# Substitutions in a nanobody against a DUF961 domain-containing protein

The target was a DUF961 domain-containing protein.

Target sequence: MELKFVVPDMAETFGKLSYAGEGEILTEGYGRNTTVIGRSYHLYSSKQRADDIEVVVAAEAGEKDFDQDQPLKAVNPHLVAKGYEIENRGFTDYVLYVDDLVKE

Starting nanobody, numbered sequentially along the chain: EVQLVESGGGLVQAGGSLRLFCAASGFTFSDYDMSWLRQAPGKRREWVALILGGGSTYYADSVKDRFTISRDNAKNTVSLQMNSLKPEDTAIYFCARHSLGGIIFAGRDADYWGQGTQVTVSS

Here is the predicted structure of the unmutated complex.
């Protein structure tokens, strides 16, 4: 099954969110046509305390600079399917995309 | 056969500088975006810097304005100039190649990386 996107219930799934750390750049394209489409951040979840969660903030929102443990709200969260290959075998991960992260 | 070989690591005092080098072979180097990653003991490997095939550069916030990634497509090398080093920069640093195409996380979606070079920053 191929999903275009899913809007999650953030409070039920993750509870309260707080800043845990920076993540990675997310890119799209090939070689000289590669563009940056977002940057990920790690968040603590009040309901999923064993591991942090990772969200990708759209590049249009700019870089985010929060203090450790800053309470945050995700703007327009979506789960989006992302394909990848390992040794010519296709796999799918789901990426939590947000338009922005803001102080709560 | 793809190979990435890191060098230039060592012990340095806080505030000091190091320059890391990565020699690449076995692929058309100029076609690929390249990253530096690092892994401190007991922590996950994290992305540090990205240089695109077209030359644009991007950095983790923790190293921005202190580290500079560069590449030399004629010599098939990537470099990382590290200034104003802090103890929290202590890690094994890896040179990494990105997969071609698609949507790529700069660190985790690397398809090859080298053995790494140890950087130790004393206080």
């Amino acid at each position: 099954m191929e999903l275009k996107f899913v809007v999650p219930d953030m409070a039920e799934t993750f509870g309260k969110l707080s800043y845990a750390g920076e993540g990675e750049i997310l890119t799209e394209g090939y070689g000289r046509n590669t563009t940056v489409i977002g940057r990920s951040y790690h968040l603590y979840s009040s309901k999923q305390r064993a591991d942090d969660i990772e969200v990708v903030v759209a590049a249009e929102a700019g870089e985010k600079d929060f203090d450790q443990d800053q309470p945050l709200k995700a703007v327009n969260p979506h789960l989006v399917a992302k394909g990848y290959e390992i040794e010519n075998r296709g796999f799918t991960d789901y990426v939590l995309y947000v338009d922005d992260l803001v102080k709560e | 056969e793809v190979q990435l070989v890191e060098s230039g690591g060592g012990l340095v005092q806080a505030g000091g500088s190091l320059r890391l080098f990565c020699a690449a072979s076995g692929f058309t180097f100029s076609d690929y975006d390249m990253s530096w990653l690092r892994q401190a003991p007991g922590k996950r490997r994290e992305w540090v810097a990205l240089i695109l095939g077209g030359g644009s550069t991007y950095y983790a916030d923790s190293v921005k304005d202190r580290f500079t990634i560069s590449r030399d497509n004629a010599k098939n090398t990537v470099s990382l100039q590290m200034n104003s080093l802090k103890p929290e920069d202590t890690a094994i640093y890896f040179c990494a190649r990105h997969s071609l195409g698609g949507i790529i996380f700069a660190g985790r979606d690397a398809d090859y990386w080298g053995q790494g070079t140890q950087v130790t920053v004393s206080s």

Every structure and binding outcome described here was predicted by computation, and none was measured.

## Phenylalanine at 103, leucine at 105

The first candidate carried phenylalanine in place of Ile103 and leucine in place of Phe105, both in the binder's CDR3 loop. Ile103 had rested against target Leu26, Glu28, Ile37 and Lys82, and Phe105 against target Glu24, Leu26, Val56, Lys82 and Val95.

The pair was predicted to destabilize the complex, so the starting design was kept. No reliable binding geometry emerged. Both original side chains shared target Leu26 and Lys82, and reshaping them together may have spoiled a closely fitted patch.

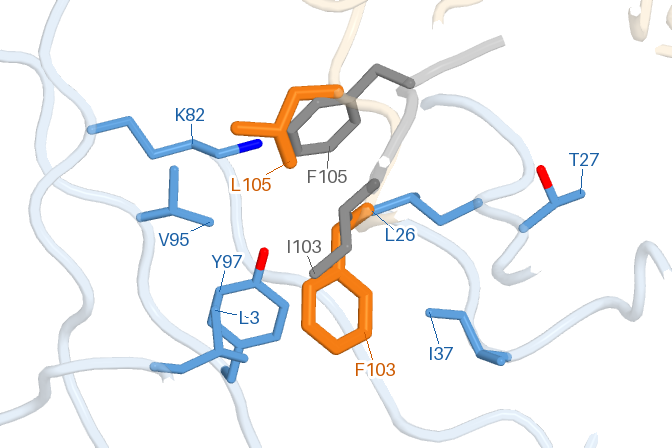
Phenylalanine in place of Ile103 and leucine in place of Phe105 near target Leu26, Ile37, Lys82 and Val95, with old side chains gray, new ones orange and target residues blue. Throughout, dashed lines are the polar contacts of just the one model drawn; the discussion ignores those that don't recur across predictions.

## Alanine at 58, valine at 108

This candidate had alanine in place of Tyr58 in CDR2 and valine in place of Arg108 in CDR3. Tyr58 had covered target Ile25 and Val36, while Arg108 had formed salt bridges with target Glu24 and Glu54 and a backbone hydrogen bond to Glu24.

The variant showed poorer predicted binding than the start and was set aside. Its placement was uncertain. Loss of the aromatic surface, the positive charge or both could have been responsible.

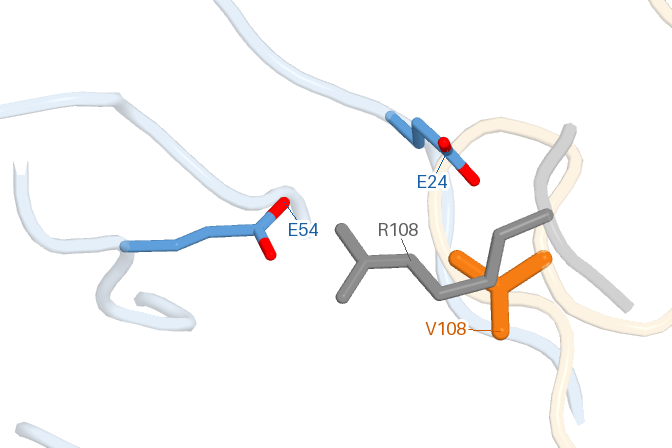
Valine in place of Arg108, laid onto the earlier design's pose beside target Glu24 and Glu54.

## Alanine at 53, serine at 101

Alanine in place of Gly53 in CDR2 came with serine in place of Gly101 in CDR3. Gly53 had made no consistent contact, and Gly101 had only grazed target Gly29 and Tyr30.

The computed verdict was an improved binder, which became the best design so far. Ala53 met target Arg32, Ser101 lay against target Tyr30, and binder Leu100 gained a main-chain hydrogen bond with target Gly31. The small side chains probably added contact surface and restrained flexible loops, although their contributions could not be separated.

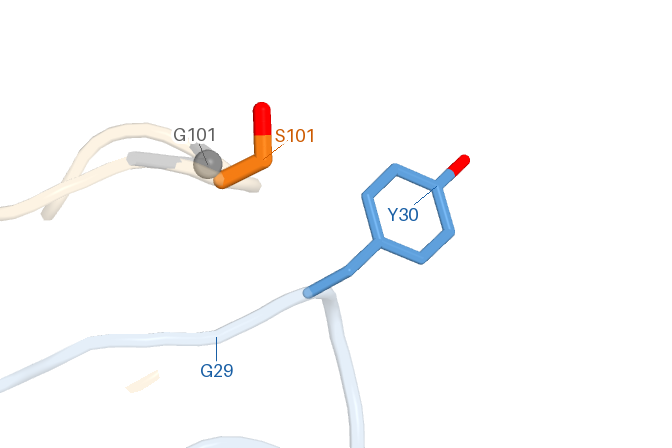
Serine in place of Gly101 beside target Gly29 and Tyr30.

## Leucine at 58, glycine at 101

The next candidate carried leucine in place of Tyr58, which had contacted target Ile25 and Val36, and glycine in place of Ser101, which had contacted target Tyr30.

Relative to the best design so far, the predicted interaction was much weaker, and neither substitution was kept. The binder could not be positioned reliably. Leucine may have been a poor match for a surface that suited a flat ring, while glycine removed the side chain that had met the target.

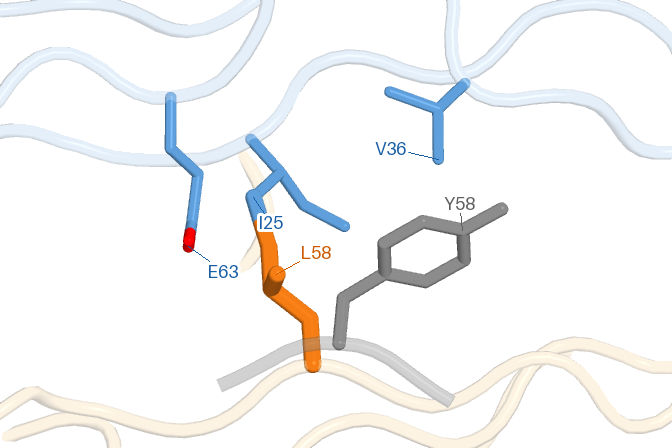
Leucine in place of Tyr58 near target Ile25, Val36 and Glu63.

## Histidine at 102, glutamine at 104

CDR3 received histidine in place of Gly102 and glutamine in place of Ile104. The old residues had hydrogen-bonded, backbone to backbone, with target Gly29 and Thr27 respectively.

Compared with the best design so far, this binder showed a large loss of predicted affinity and was dropped. No dependable contacts could be assigned. Backbone pairing requires close approach, which a bulky ring replacing glycine might have hindered, but the glutamine could also have contributed.

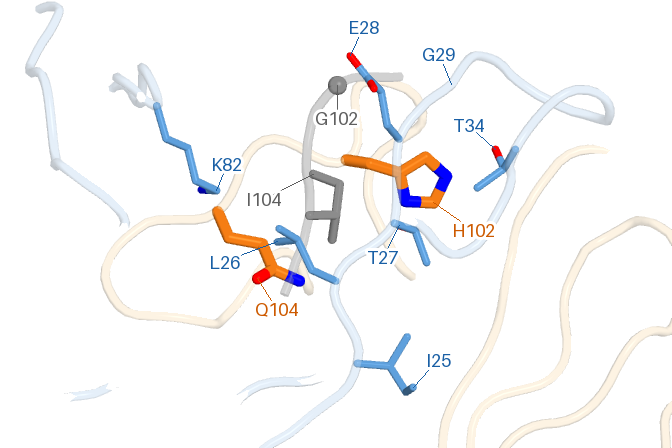
Histidine in place of Gly102 and glutamine in place of Ile104, laid onto the earlier design's pose near target Thr27, Glu28 and Gly29.

## Isoleucine at 101, leucine at 104

Isoleucine in place of Ser101 was combined with leucine in place of Ile104. The serine had touched target Tyr30, and the backbone of Ile104 had paired with target Thr27.

These substitutions greatly destabilized the modelled complex and were not retained. The docking was unresolved. One possibility was that a larger, branched side chain at 101 crowded the target loop around Tyr30, though an effect of Leu104 could not be excluded.

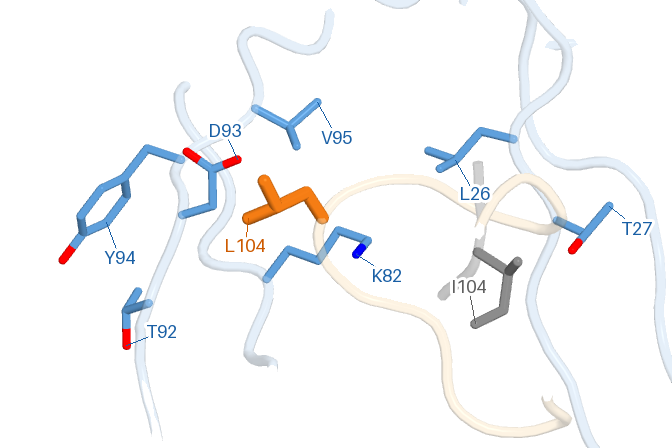
Leucine in place of Ile104, laid onto the earlier design's pose near target Leu26, Thr27 and Lys82.

## Asparagine at 33, lysine at 104

This candidate had asparagine in place of Asp33 in CDR1 and lysine in place of Ile104. Asp33 had touched and hydrogen-bonded to target Thr34, and Ile104 had made backbone hydrogen bonds with target Thr27.

The variant showed better predicted binding, and both substitutions were carried forward. The new residues made the same contacts as the old, so contacts did not explain the gain. Both changes made the binder more positive, which may have suited a target surface rich in glutamate.

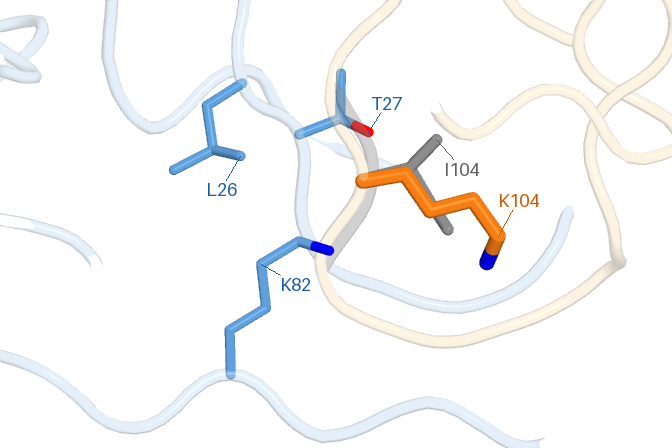
Lysine in place of Ile104 near target Leu26, Thr27 and Lys82.

## Asparagine at 105

The only substitution was asparagine in place of Phe105, whose ring had sat among target Glu24, Leu26, Val56, Lys82 and Val95.

The prediction was of a severely impaired binder, so phenylalanine stayed. No trustworthy arrangement of the complex was found. A small polar amide probably could not replace a ring lying against aliphatic residues and the hydrocarbon stems of charged ones.

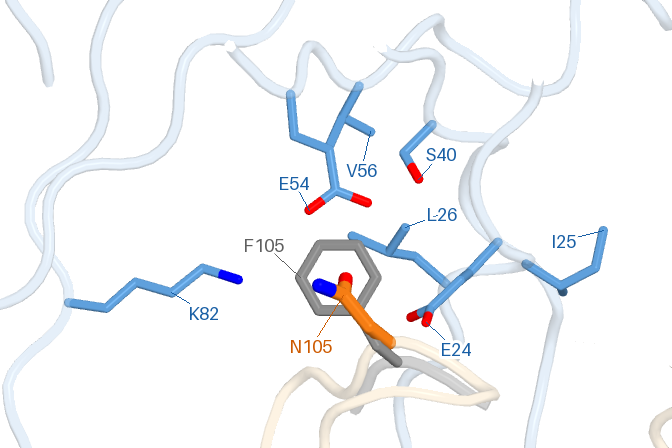
Asparagine in place of Phe105 near target Glu24, Leu26, Val56 and Lys82.

## Leucine at 105

Leucine in place of Phe105 was also tried alone, exchanging the ring that had contacted target Leu26, Val56 and their neighbours for an aliphatic side chain.

Relative to the best design so far, it made the computed interaction much weaker and was rejected. The binding geometry was again uncertain. Hydrophobicity alone appeared insufficient here, and the size and flatness of phenylalanine probably mattered as well.

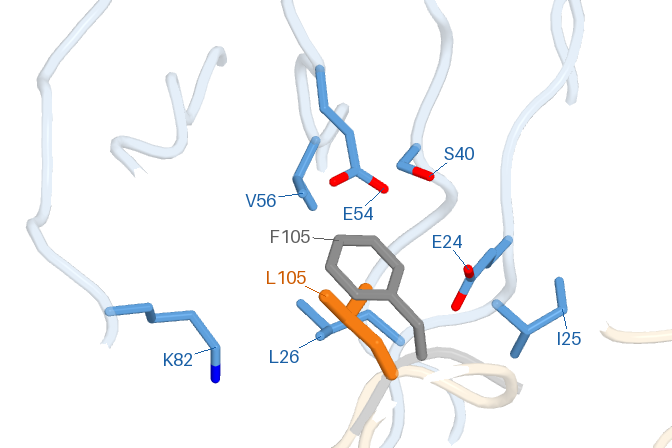
Leucine in place of Phe105 near target Glu24, Leu26, Val56 and Lys82.

## Leucine at 105, isoleucine at 110

Leucine in place of Phe105 was next paired with isoleucine in place of Ala110, also in CDR3. Phe105 had occupied the patch around target Val56, whereas Ala110 had no lasting target contact.

Against the best design so far, the candidate showed a large loss of expected affinity and was discarded. It had no well-defined position on the target. Leu105 alone had produced a similar result, and the added bulk at 110 evidently did not rescue it.

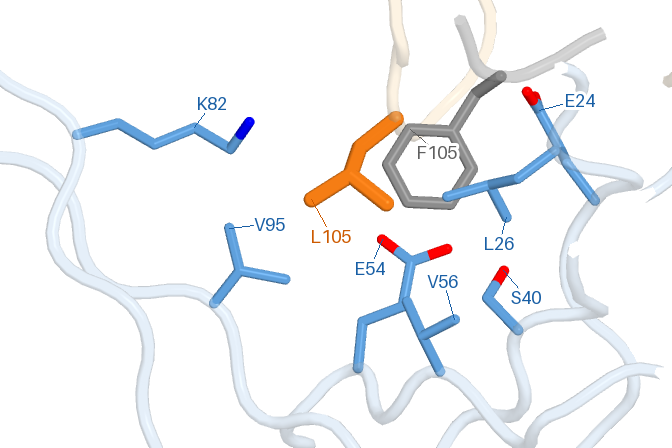
Leucine in place of Phe105 near target Leu26, Val56, Lys82 and Val95.

## Arginine at 58, glycine at 101

Arginine in place of Tyr58 accompanied glycine in place of Ser101. The tyrosine had lain across target Ile25 and Val36, and the serine against target Tyr30.

The combination was predicted to destabilize the complex and was not kept. Arg58 reached target Val36 but not Ile25. Gly101 formed a main-chain hydrogen bond with target Gly29, while binder Leu100 lost its bond with target Gly31. Binder Ala53 and Asp61 gained contacts with target Gly31 and Glu22 respectively, apparently too little to offset the losses.

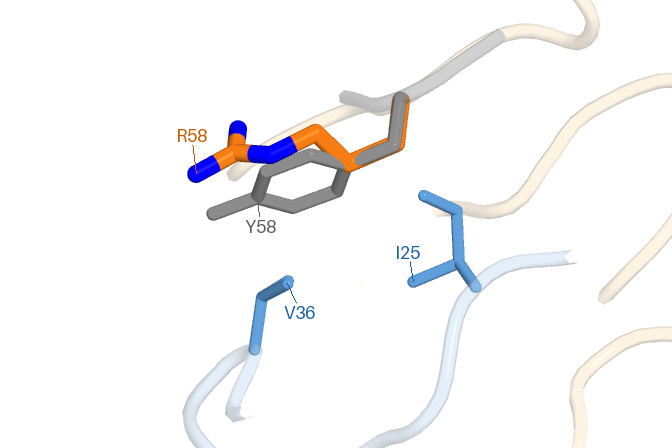
Arginine in place of Tyr58 beside target Ile25 and Val36.

## Proline at 103

This candidate carried proline in place of Ile103, which in the best design so far had touched target Leu26, Glu28 and Lys82.

The variant showed far poorer predicted binding and was dropped. Of those partners, Pro103 kept only Leu26. Binder Leu100 lost its bond with target Gly31, Ser101 left target Tyr30, and Ala53 shifted from target Arg32 to Gly31. Proline's short, rigid ring probably both reduced packing and distorted the adjoining loop.

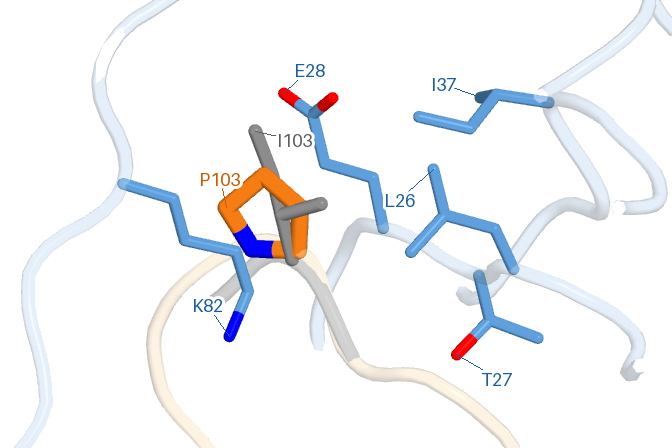
Proline in place of Ile103 near target Leu26, Glu28, Ile37 and Lys82.

## Serine at 52

CDR2 received serine in place of Leu52, which had leaned against target Thr34.

The computed verdict was an impaired binder, and leucine was retained. Ser52 scarcely reached the threonine, and binder Ala53 exchanged target Arg32 for Gly31. Hydrogen bonds appeared from framework Arg44 to target His42 and from framework Ser62 to target Glu22, but seemingly did not repay the lost nonpolar contact.

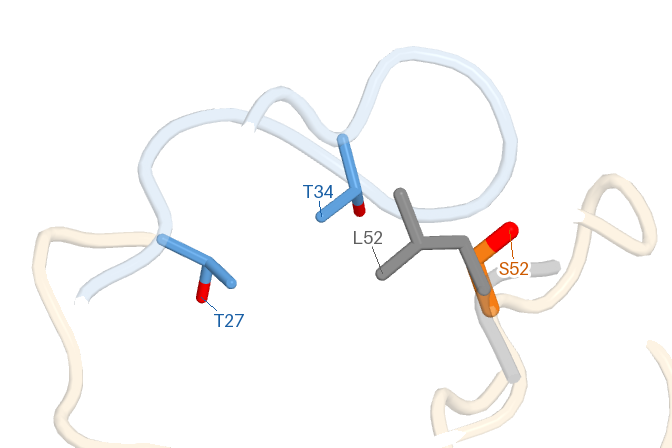
Serine in place of Leu52 near target Thr27 and Thr34.

## Glutamine at 33, valine at 105

Glutamine in place of Asn33 came with valine in place of Phe105. Asn33 had touched and hydrogen-bonded to target Thr34, and Phe105 had covered the patch containing target Leu26, Val56 and Val95.

The pair made the modelled interaction much weaker than that of the best design so far and was set aside. No credible docking emerged. The result fitted the earlier losses with smaller residues at 105, leaving the effect of glutamine unknown.

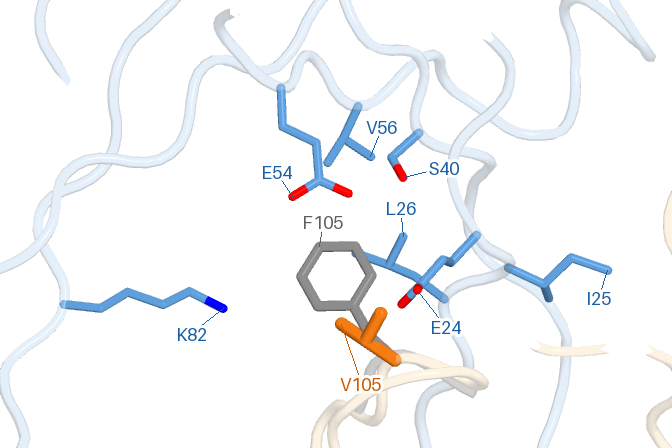
Valine in place of Phe105 near target Glu24, Leu26, Val56 and Lys82.

## Methionine at 103

The single substitution was methionine in place of Ile103, the CDR3 residue that had contacted target Leu26, Glu28 and Lys82.

This binder showed a gain in predicted affinity over the best design so far and replaced it. Met103 kept target Leu26 and Lys82, gave up Glu28, and reached Ile37 and Val80. Its longer, unbranched chain probably fitted this hydrophobic surface better. Elsewhere, binder Ser30 gained a hydrogen bond to target Arg32, while framework Asp61 lost a salt bridge with target Arg39 and approached the like-charged target Asp65.

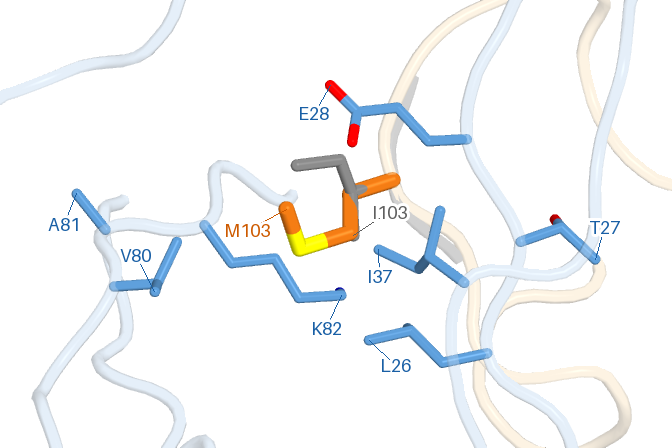
Methionine in place of Ile103 among target Leu26, Ile37, Val80 and Lys82.

## Asparagine at 102, serine at 104

This candidate had asparagine in place of Gly102 and serine in place of Lys104. The old residues had paired with the backbone of target Gly29 and Thr27 respectively.

The substitutions destabilized the predicted complex and were not carried forward. Both pairings survived, but binder Ser30 and Asp31 lost their hydrogen bond and salt bridge with target Arg32. Binder Ala53 gained contact with target Gly31, and Asp61 moved away from target Asp65. The cost may have come from the loosened hold on the arginine or from removal of the lysine's charge.

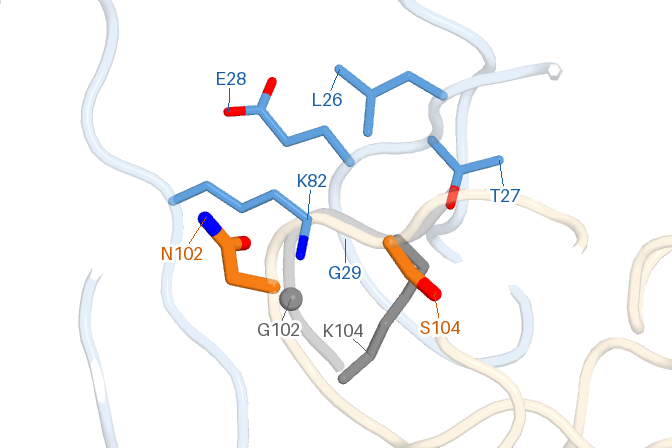
Asparagine in place of Gly102 and serine in place of Lys104 near target Thr27, Glu28 and Gly29.

## Asparagine at 105, glutamate at 108

Asparagine in place of Phe105 was combined with glutamate in place of Arg108. The ring had rested on the patch around target Val56, and the arginine had formed salt bridges with target Glu24 and Glu54.

The variant showed far poorer computed binding and was rejected. Its contacts could not be established. Asn105 had been very costly alone, and a negative charge facing the target's glutamates may have added repulsion.

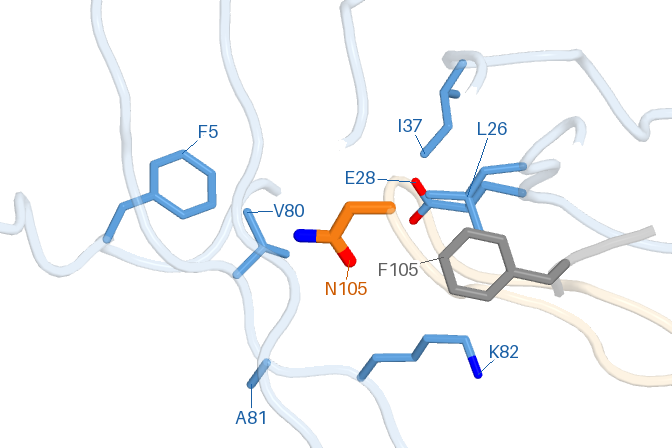
Asparagine in place of Phe105, laid onto the earlier design's pose, with target Leu26, Ile37, Val80 and Lys82.

## Histidine at 33, arginine at 107

Histidine in place of Asn33 in CDR1 accompanied arginine in place of Gly107 in CDR3. Asn33 had engaged target Thr34, and Gly107 had made a backbone hydrogen bond to target Glu24.

The predicted verdict was a greatly impaired binder, and neither substitution was kept. The model gave no dependable placement. Despite its complementary charge, arginine may have lacked room where the backbone approached the glutamate, or histidine may have fitted poorly against the threonine.

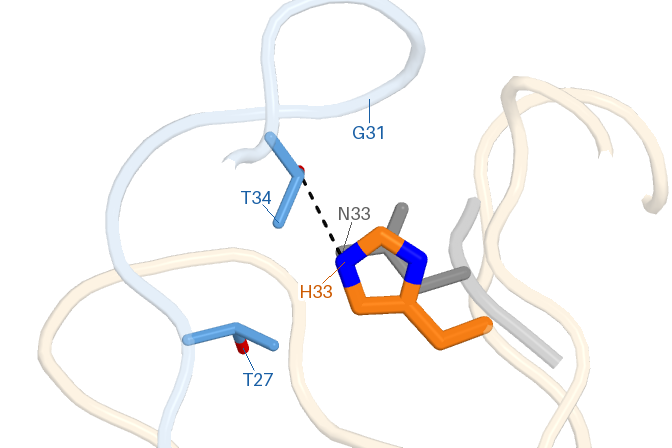
Histidine in place of Asn33 near target Thr27, Gly31 and Thr34.

## Tyrosine at 104, leucine at 105

This candidate carried tyrosine in place of Lys104 and leucine in place of Phe105. Lys104 had paired with target Thr27, and Phe105 had contacted the patch including target Leu26, Val56 and Val95.

Relative to the best design so far, the predicted interaction was much weaker, and the candidate was dropped. Its orientation on the target remained uncertain. Adjacent side chains in an extended strand point in opposite directions, so a ring at 104 probably could not replace the one removed from 105.

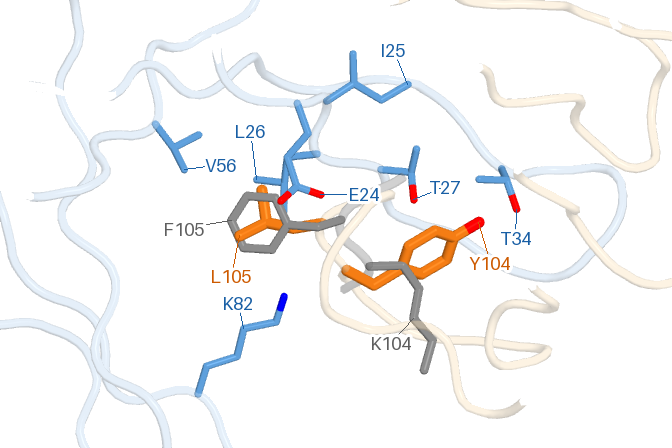
Tyrosine in place of Lys104 and leucine in place of Phe105 near target Leu26, Thr27, Val56 and Lys82.

## Asn33, Ala53, Ser101, Met103 and Lys104 together

The best design overall carried asparagine in place of Asp33, alanine in place of Gly53, serine in place of Gly101, methionine in place of Ile103 and lysine in place of Ile104. It was predicted to bind far better than the start, and its interface was modelled with confidence.

Final sequence: EVQLVESGGGLVQAGGSLRLFCAASGFTFSDYNMSWLRQAPGKRREWVALILAGGSTYYADSVKDRFTISRDNAKNTVSLQMNSLKPEDTAIYFCARHSLSGMKFAGRDADYWGQGTQVTVSS

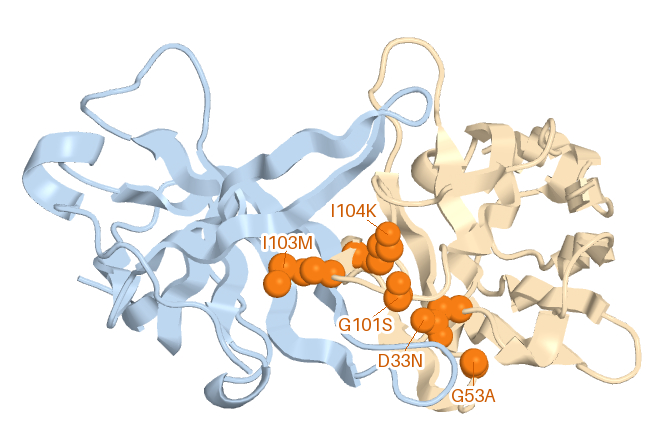
The whole final complex, with the target pale blue, the binder pale orange and the side chains that differ from the start as orange spheres.

The predictions favored a CDR3 that ran along the target from Ile25 to Gly31, pairing backbone with backbone and anchored by hydrophobic side chains. Position 105 called for phenylalanine, since every candidate with leucine, valine or asparagine there fared worse. At 103, flexible methionine was preferred to isoleucine, and proline was strongly disfavored.

Around that core, the favored designs kept Leu52 against target Thr34, aromatic Tyr58 over target Ile25 and Val36, and positive Arg108 beside target Glu24 and Glu54. They also had small side chains at 53 and 101, neutral asparagine at 33 and lysine at 104. Apart from Leu52, these preferences rested on paired substitutions and were less certain individually. With the same caution, the predictions argued against enlarging Gly102 or Gly107, where the binder's backbone met the target, and against making the binder more negative opposite this acidic surface.